# Antibody Fv variants against an Acaryochloris DUF3768 protein

The target is a DUF3768 domain-containing protein from the cyanobacterium Acaryochloris.

Target sequence: MTITEATQATTIAQLNDRFRQGDHTLGQVYTTQLVQGLSSEEQQELFRLVRTFDDFNLSNDPRGEHNFGRIKFKGEVFNFKIDYYSPDLIHGSEDPEDLTITIRVLTLMHSSEY

Starting Fv: VH: QVQLQESGPGLVKPSETLSLTCTVSGFSVSNSNLHWVRQAPGKGLEWLGVILNSDLIYYNTPFTSRLTISVDTSKNQFSLKLSSVTAADTAVYYCARTDDYALAHWGQGTLVTVSS VL: EIVLTQSPDFQSVTPKEKVTITCRASQSVSDVLHWYQQKPDQSPKLLIKHADELESGIPSRFSGSGSGTDFTLTINSLEAEDAATYYCQQNYDLPVTFGQGTKLEIK

Folding the sequences together gives this model.
Amino acid sequence: MTITEATQATTIAQLNDRFRQGDHTLGQVYTTQLVQGLSSEEQQELFRLVRTFDDFNLSNDPRGEHNFGRIKFKGEVFNFKIDYYSPDLIHGSEDPEDLTITIRVLTLMHSSEY
Amino acid sequence: QVQLQESGPGLVKPSETLSLTCTVSGFSVSNSNLHWVRQAPGKGLEWLGVILNSDLIYYNTPFTSRLTISVDTSKNQFSLKLSSVTAADTAVYYCARTDDYALAHWGQGTLVTVSS
Amino acid sequence: EIVLTQSPDFQSVTPKEKVTITCRASQSVSDVLHWYQQKPDQSPKLLIKHADELESGIPSRFSGSGSGTDFTLTINSLEAEDAATYYCQQNYDLPVTFGQGTKLEIK
């Protein structure tokens, strides 16, 4: 990893942390069918675990971007994933650090849906 | 179903390059985290390196100068080259694939003997 | 690099008894610790992933526990086919490392 790559990953991680922690001016949040099947109370707790997640490692976060995490909740495994789209929500962003051309999408899903 | 199979010469002369290929089926090398692991006779498992989604490659520190991991997406294969081998490189070599961050799928292993 | 130390190195056990194998990491690996079984002349086989998640197809007599630095593999009511070498493995951080192995034999 070069100095430029390490600096870029740090900036992307900071943006992803802000988004995951509630700054939805950076993007959109999506849940999958099995998450939607949970009670309102369970969904609220699961999102709290997403917001407070800090267990990033080389297994789940090899580029240091903080864009994926694995959460154990009530005996099940859930994942959150952050993807970077251009404003058309079809193509990938050319620069995830440039907020003028990037819409983040967080998807919270059961591990069987990943 | 997911399968991995190692292939290559079973005998390599000292100072030459050990070259192995892992042929995979049931998944694409381009969407997989693929590892090489070896085991010297009667010894434990030693991790050699990984390629993450046909992109980032990490080598275990003792091997950084001698080891090359590569992928051929058109053949759905991933390969290992270990240069300047000695008798200490005699081992069974395994390729393996991560599923849910654990090494869930292993090849059968191939013994490579380094001998004159 | 994260060192995994297993205990014991070797254990001779009677069928139907409970077996406990431990793995201690030199620093926290969270729950990213996995257990493998290896029989002679075979590839390693995943038993337990993420400390306590039983892999599909593995008998329920196998279980795992732990988080951080201290992990345990338990075999409740050992069977003859469980004679093998067992390894813990972490991939929380690179390089990936394995414990030195625990060999179980049947008395």

The site on the target combines loop residues D55, N57, L58, S59, N60, P62 and R63 with strand residues F68, R70, K72 and V77. Binder residues are marked VH or VL and numbered sequentially along each chain, without an antibody numbering scheme.

All structures and binding effects here are predicted by computation, and none is measured. Each round mutates the parent sequence, meaning the best design so far, and is judged against it.

## Round 1: VL S30R

VL S30R, in CDR-L1, is predicted to be harmful. It replaces a small hydroxyl side chain with a long cationic one, but neither version is placed reliably on the target, so contacts cannot explain the result. The starting Fv remains the parent sequence.

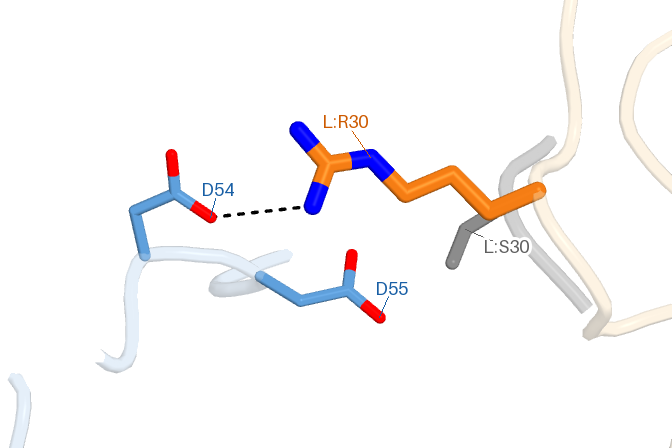
VL S30R with target D54 and D55; close-ups show the old side chain in gray, the new one in orange and target residues in blue. Throughout, dashed lines are the polar contacts of just the one model drawn; the text counts only contacts that most of the models share.

## Round 2: VL N91F

With VL N91F in CDR-L3, the Fv is more likely to bind, by the model. It now takes a well-defined position, with the new ring against target S59. A larger nonpolar surface may help seat this target loop. The mutation is carried forward.

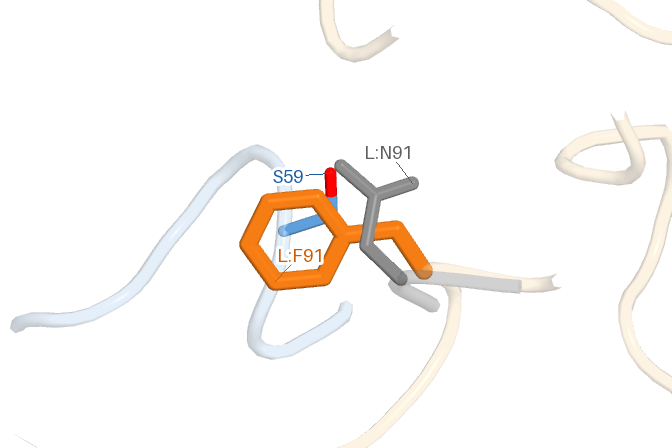
VL N91F with target S59.

## Round 3: VL E53D

VL E53D, in CDR-L2, is predicted to be very harmful and is dropped. The glutamate forms salt bridges with target R70 and K72 and lies against the latter, whereas the variant has no dependable placement. Aspartate keeps the charge but is one methylene shorter, so reach probably matters.

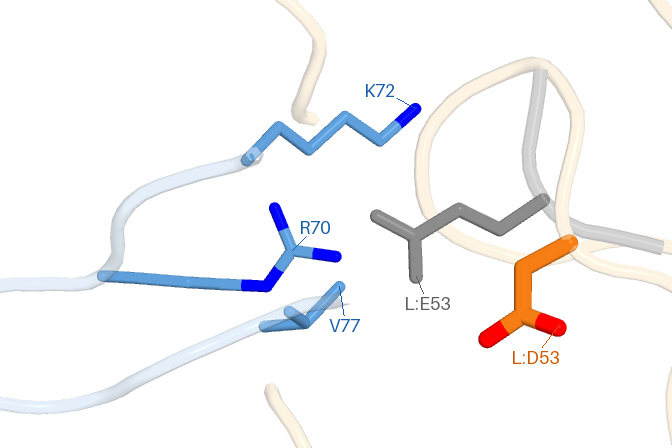
VL E53D with target R70, K72 and V77.

## Round 4: VL D93I

The model rates VL D93I, in CDR-L3, as much less likely to bind. The aspartate only grazes target L58, yet with isoleucine the binding mode becomes uncertain. So slight a contact does not explain the loss. VL D93 stays.

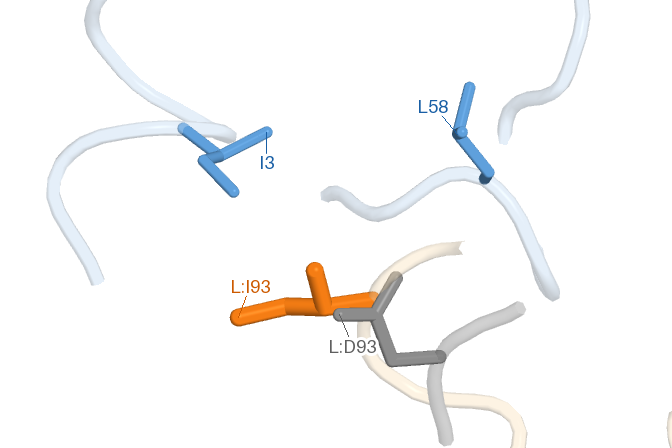
VL D93I with target I3 and L58.

## Round 5: VH Y101R

For VH Y101R, in CDR-H3, the predicted harm is large. Tyrosine rests against target S59, N60, F68 and R70, while the arginine variant cannot be placed with confidence. A positive charge beside target R70 is plausibly repelled. The parent sequence is unchanged.

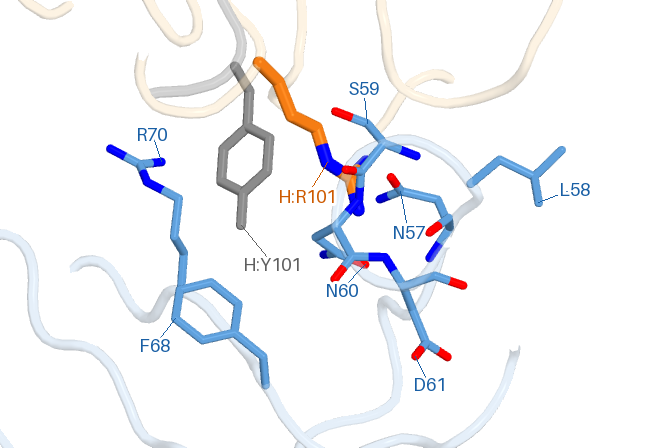
VH Y101R laid onto the earlier design's pose, with target residues including S59, N60, F68 and R70.

## Round 6: VL S30T + VL D52E

Together, VL S30T and VL D52E make binding much less likely in the model, and neither is kept. In the parent sequence, VL S30 hydrogen-bonds to target D55, and VL D52 in CDR-L2 forms a salt bridge with target K72. The variant has no settled orientation. Both mutations preserve the functional group but add a carbon, suggesting tight geometry at one or both positions.

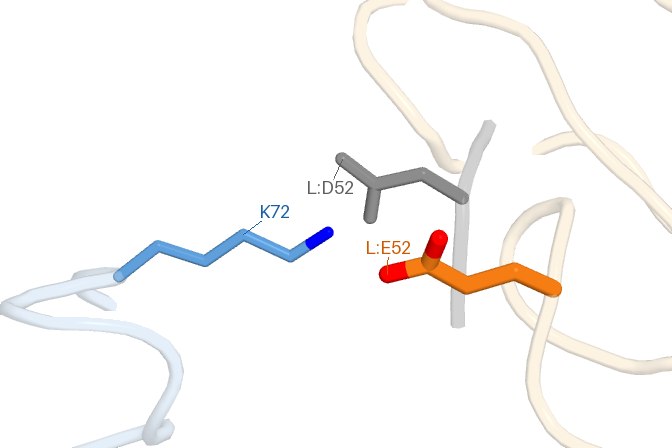
VL D52E with target K72.

## Round 7: VL D52T

VL D52T is predicted to be harmful. Neutral threonine cannot replace the salt bridge to target K72, which may be why the complex is no longer well defined. The aspartate is retained.

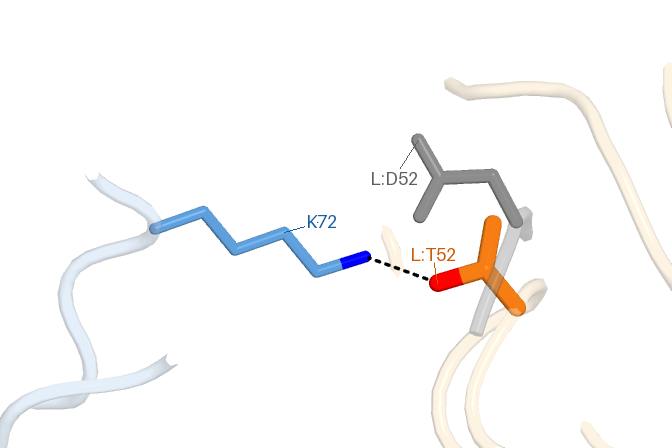
VL D52T with target K72.

## Round 8: VL F91L

VL F91L leaves the Fv less likely to bind, by the model. Phenylalanine lies against target S59, and leucine yields no trustworthy arrangement. Hydrophobicity alone seems insufficient, so the ring's size or flatness may count. VL F91 stays.

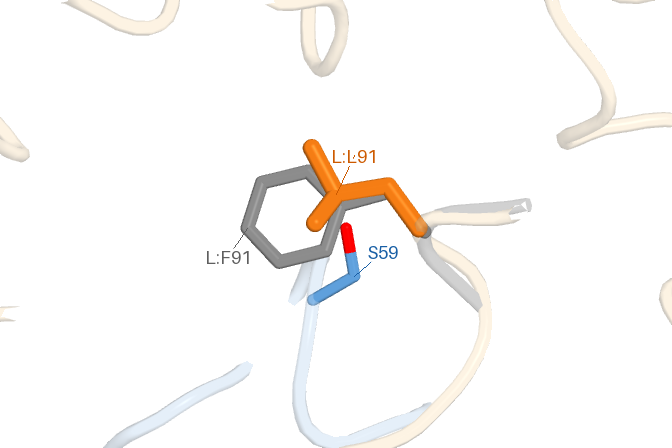
VL F91L with target S59.

## Round 9: VL S30Y + VL Y92Q

The pair VL S30Y + VL Y92Q is predicted to be harmful and is set aside. The serine hydrogen-bonds to target D55, while VL Y92 in CDR-L3 leans on target N57 and pairs backbone to backbone with target L58. The variant's position is uncertain. Crowding at VL 30 or loss of the ring at VL 92 could each be responsible.

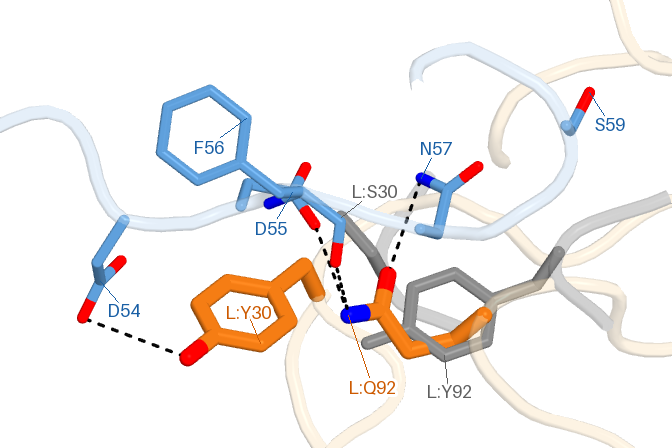
VL S30Y + VL Y92Q with target D54, D55, F56, N57 and S59.

## Round 10: VL D93L

VL D93L is strongly harmful in the prediction and is discarded. As with isoleucine, a glancing contact with target L58 gives way to an unresolved complex. Both nonpolar replacements fare poorly, so the aspartate may contribute through charge or loop shape, though the contacts do not show how.

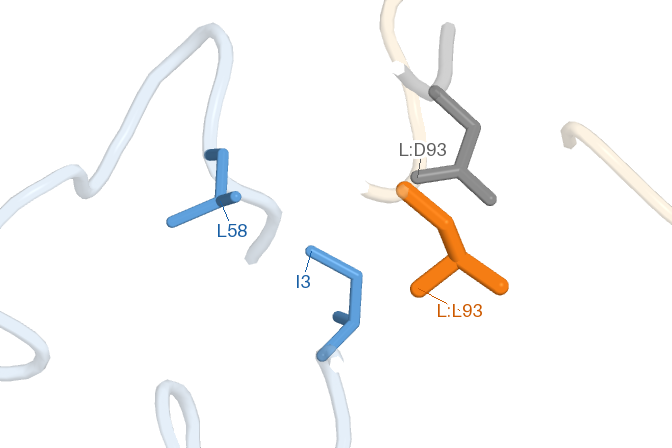
VL D93L with target I3 and L58.

## Round 11: VH Y101L

VH Y101L is predicted to be helpful and joins the parent sequence. Leucine keeps tyrosine's packing against target S59 and N60 but gives up target F68 and R70. Those strand contacts appear dispensable here, and a smaller uncharged side chain may fit the loop more comfortably.

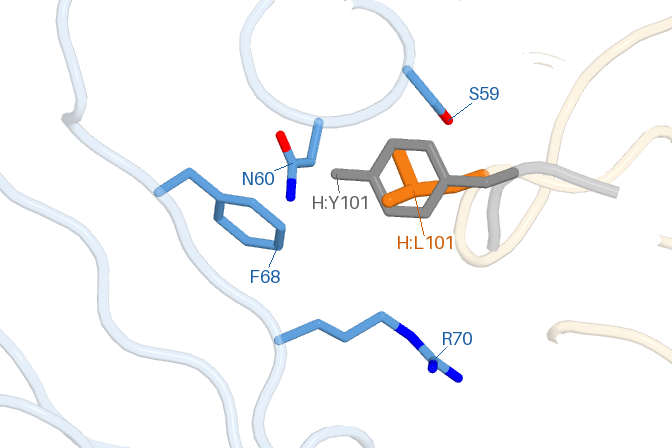
VH Y101L with target S59, N60, F68 and R70.

## Round 12: VH L101P

With VH L101P, modelled binding becomes far less likely. Leucine sits against target S59 and N60, whereas proline merely brushes the serine. Proline also restricts the backbone and may distort CDR-H3. Leucine is retained.

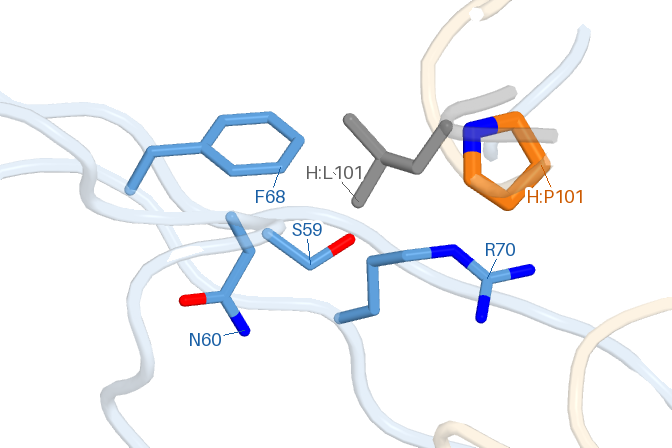
VH L101P with target S59, N60, F68 and R70.

## Round 13: VL D31K

The charge reversal VL D31K, in CDR-L1, is predicted to be very harmful and is not kept. The aspartate lies near the like charge of target D55 but forms a salt bridge with target K72. Lysine leaves no reliable binding mode, suggesting that the bridge outweighs the repulsion between the acids.

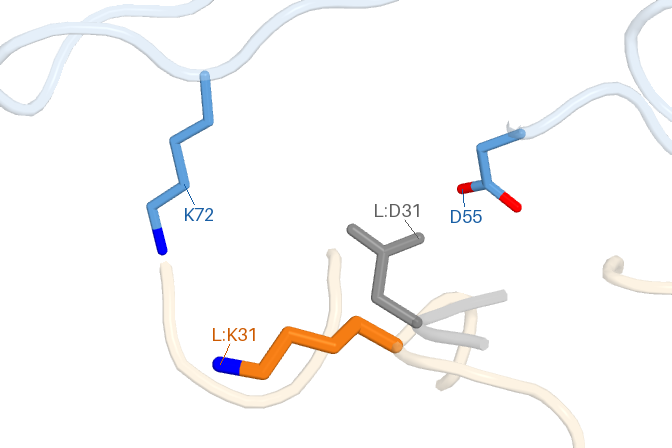
VL D31K with target D55 and K72.

## Round 14: VL Y92R

An Fv carrying VL Y92R is much less likely to bind, by the model. Tyrosine provides packing against target N57 and a main-chain hydrogen bond with target L58, and with arginine the placement is doubtful. A flexible, charged side chain probably supports this region less well than a ring. VL Y92 stays.

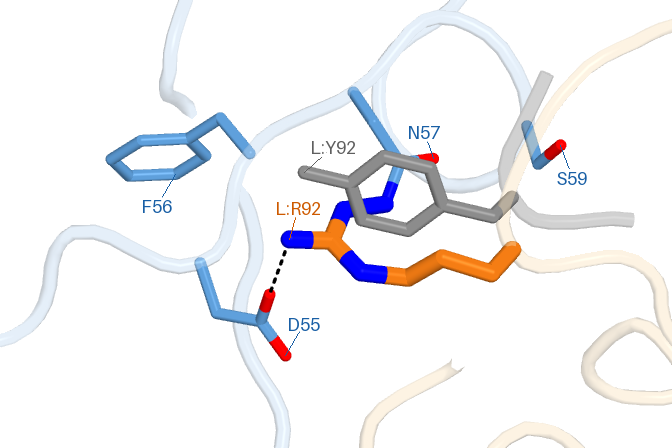
VL Y92R with target D55, F56, N57 and S59.

## Round 15: VH L52F + VH N53D

VH L52F + VH N53D, both in CDR-H2, is predicted to be very helpful. At VH 52, leucine touches only target P62, while phenylalanine also covers target L58 and hydrogen-bonds through its backbone to target R63. At VH 53, asparagine has no persistent contact, while aspartate forms a salt bridge with target R63. Nearby, VH L56 gains packing against target P62, and VH Y58 against target L58.

Broader nonpolar contact and charge pairing both plausibly suit this loop, but their contributions cannot be separated. Both mutations are carried forward.

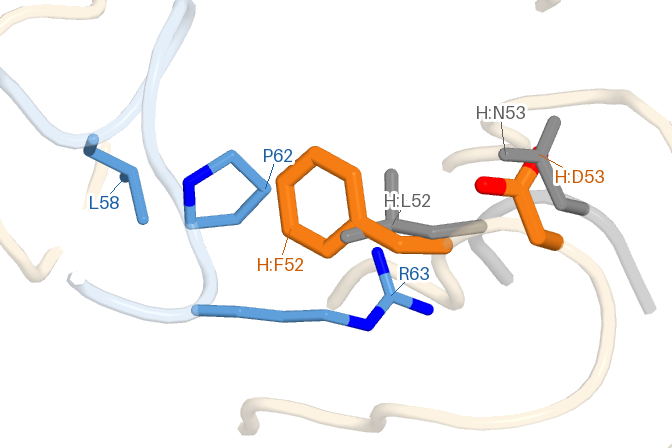
VH L52F + VH N53D with target L58, P62 and R63.

## Round 16: VL H50Q

VL H50Q, in CDR-L2, makes binding much less likely by the model and is dropped. Like histidine, glutamine lies against target R70 and makes a backbone hydrogen bond to target K72, so the local contacts do not explain the result.

The shifts occur elsewhere. VL F91 loses its packing against target L58, and its backbone bonds to the side chain of target S59 instead of the main chain. VL Y92 gains hydrogen bonds to target D55 and N57, and VL D31 is no longer close to target D55. Histidine may hold the interface in a better overall alignment.

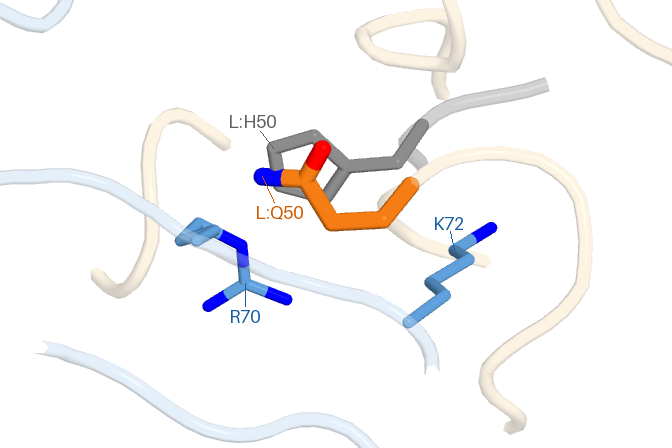
VL H50Q with target R70 and K72.

## Round 17: VH Y58M + VL H50D

Combining VH Y58M with VL H50D is predicted to do great harm, so the parent sequence stands. VH Y58 rests on target L58 and hydrogen-bonds to the backbone of target P62, while VL H50 engages target R70 and K72. The variant is not convincingly positioned. Methionine lacks tyrosine's hydroxyl and both replacements remove a ring, so either could be the cause.

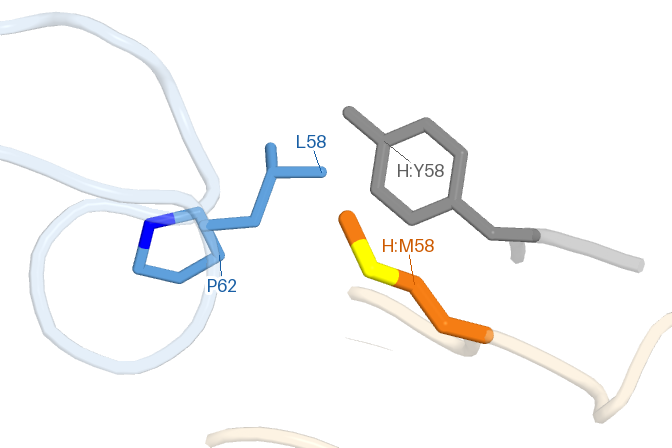
VH Y58M with target L58 and P62.

## Round 18: VL L94A

VL L94A, in CDR-L3, is predicted to be helpful and is kept. Leucine presses against target L58, which alanine only just reaches. Less contact does not itself explain a gain, but the smaller side chain may ease crowding where VH F52, VH Y58 and VL F91 meet the same target residue.

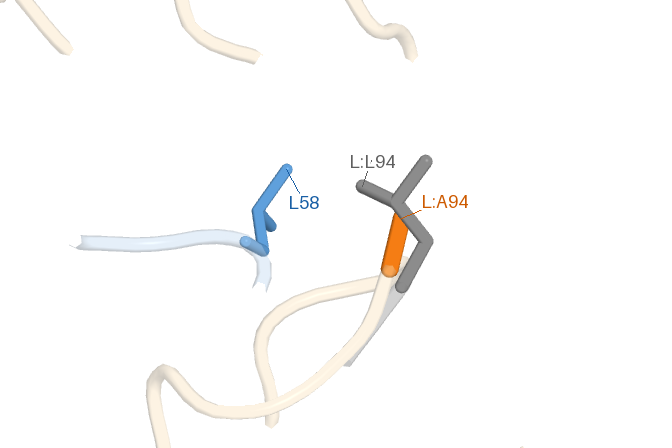
VL L94A with target L58.

## The resulting Fv

The best design overall comes from round 18 and carries VH L52F + VH N53D + VH Y101L + VL N91F + VL L94A. By the model, it is far more likely to bind than the starting Fv, and its interface is predicted with confidence.

Final Fv: VH: QVQLQESGPGLVKPSETLSLTCTVSGFSVSNSNLHWVRQAPGKGLEWLGVIFDSDLIYYNTPFTSRLTISVDTSKNQFSLKLSSVTAADTAVYYCARTDDLALAHWGQGTLVTVSS VL: EIVLTQSPDFQSVTPKEKVTITCRASQSVSDVLHWYQQKPDQSPKLLIKHADELESGIPSRFSGSGSGTDFTLTINSLEAEDAATYYCQQFYDAPVTFGQGTKLEIK

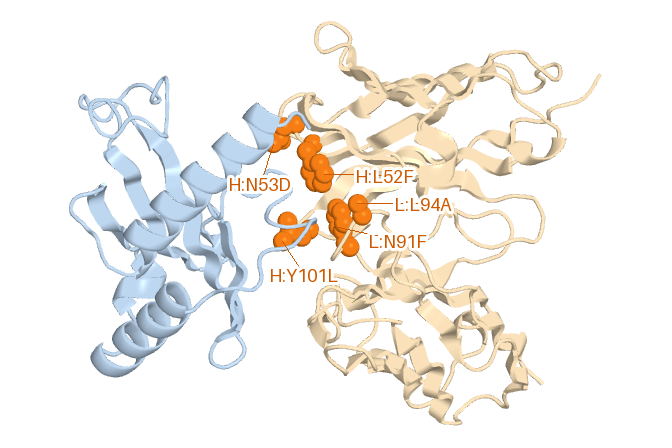
The whole final complex, with the target in pale blue, the binder in pale orange and side chains that differ from the start as orange spheres.

## What this target wants from a binder

The predictions favor acids facing the target's basic residues. VH D53 and VH D55 pair with target R63, VH D100 and VL E53 with target R70, and VL D31, VL D52 and VL E53 with target K72. Shape appears to matter alongside charge, with glutamate preferred over aspartate at VL 53 and histidine over glutamine at VL 50.

Along the target loop from N57 to R63, they favor aromatic rings at VH 52, VH 58, VL 91 and VL 92, supported by VH L56 and a leucine at VH 101. Small side chains suit VL 94, beside target L58, and VL 30, where serine hydrogen-bonds to target D55.

They disfavor positive charges at VL 30, VL 31, VL 92 and VH 101, proline at VH 101, and loss of the acid at VL 52. They also argue against isoleucine or leucine at VL 93, even though the aspartate there makes little direct contact.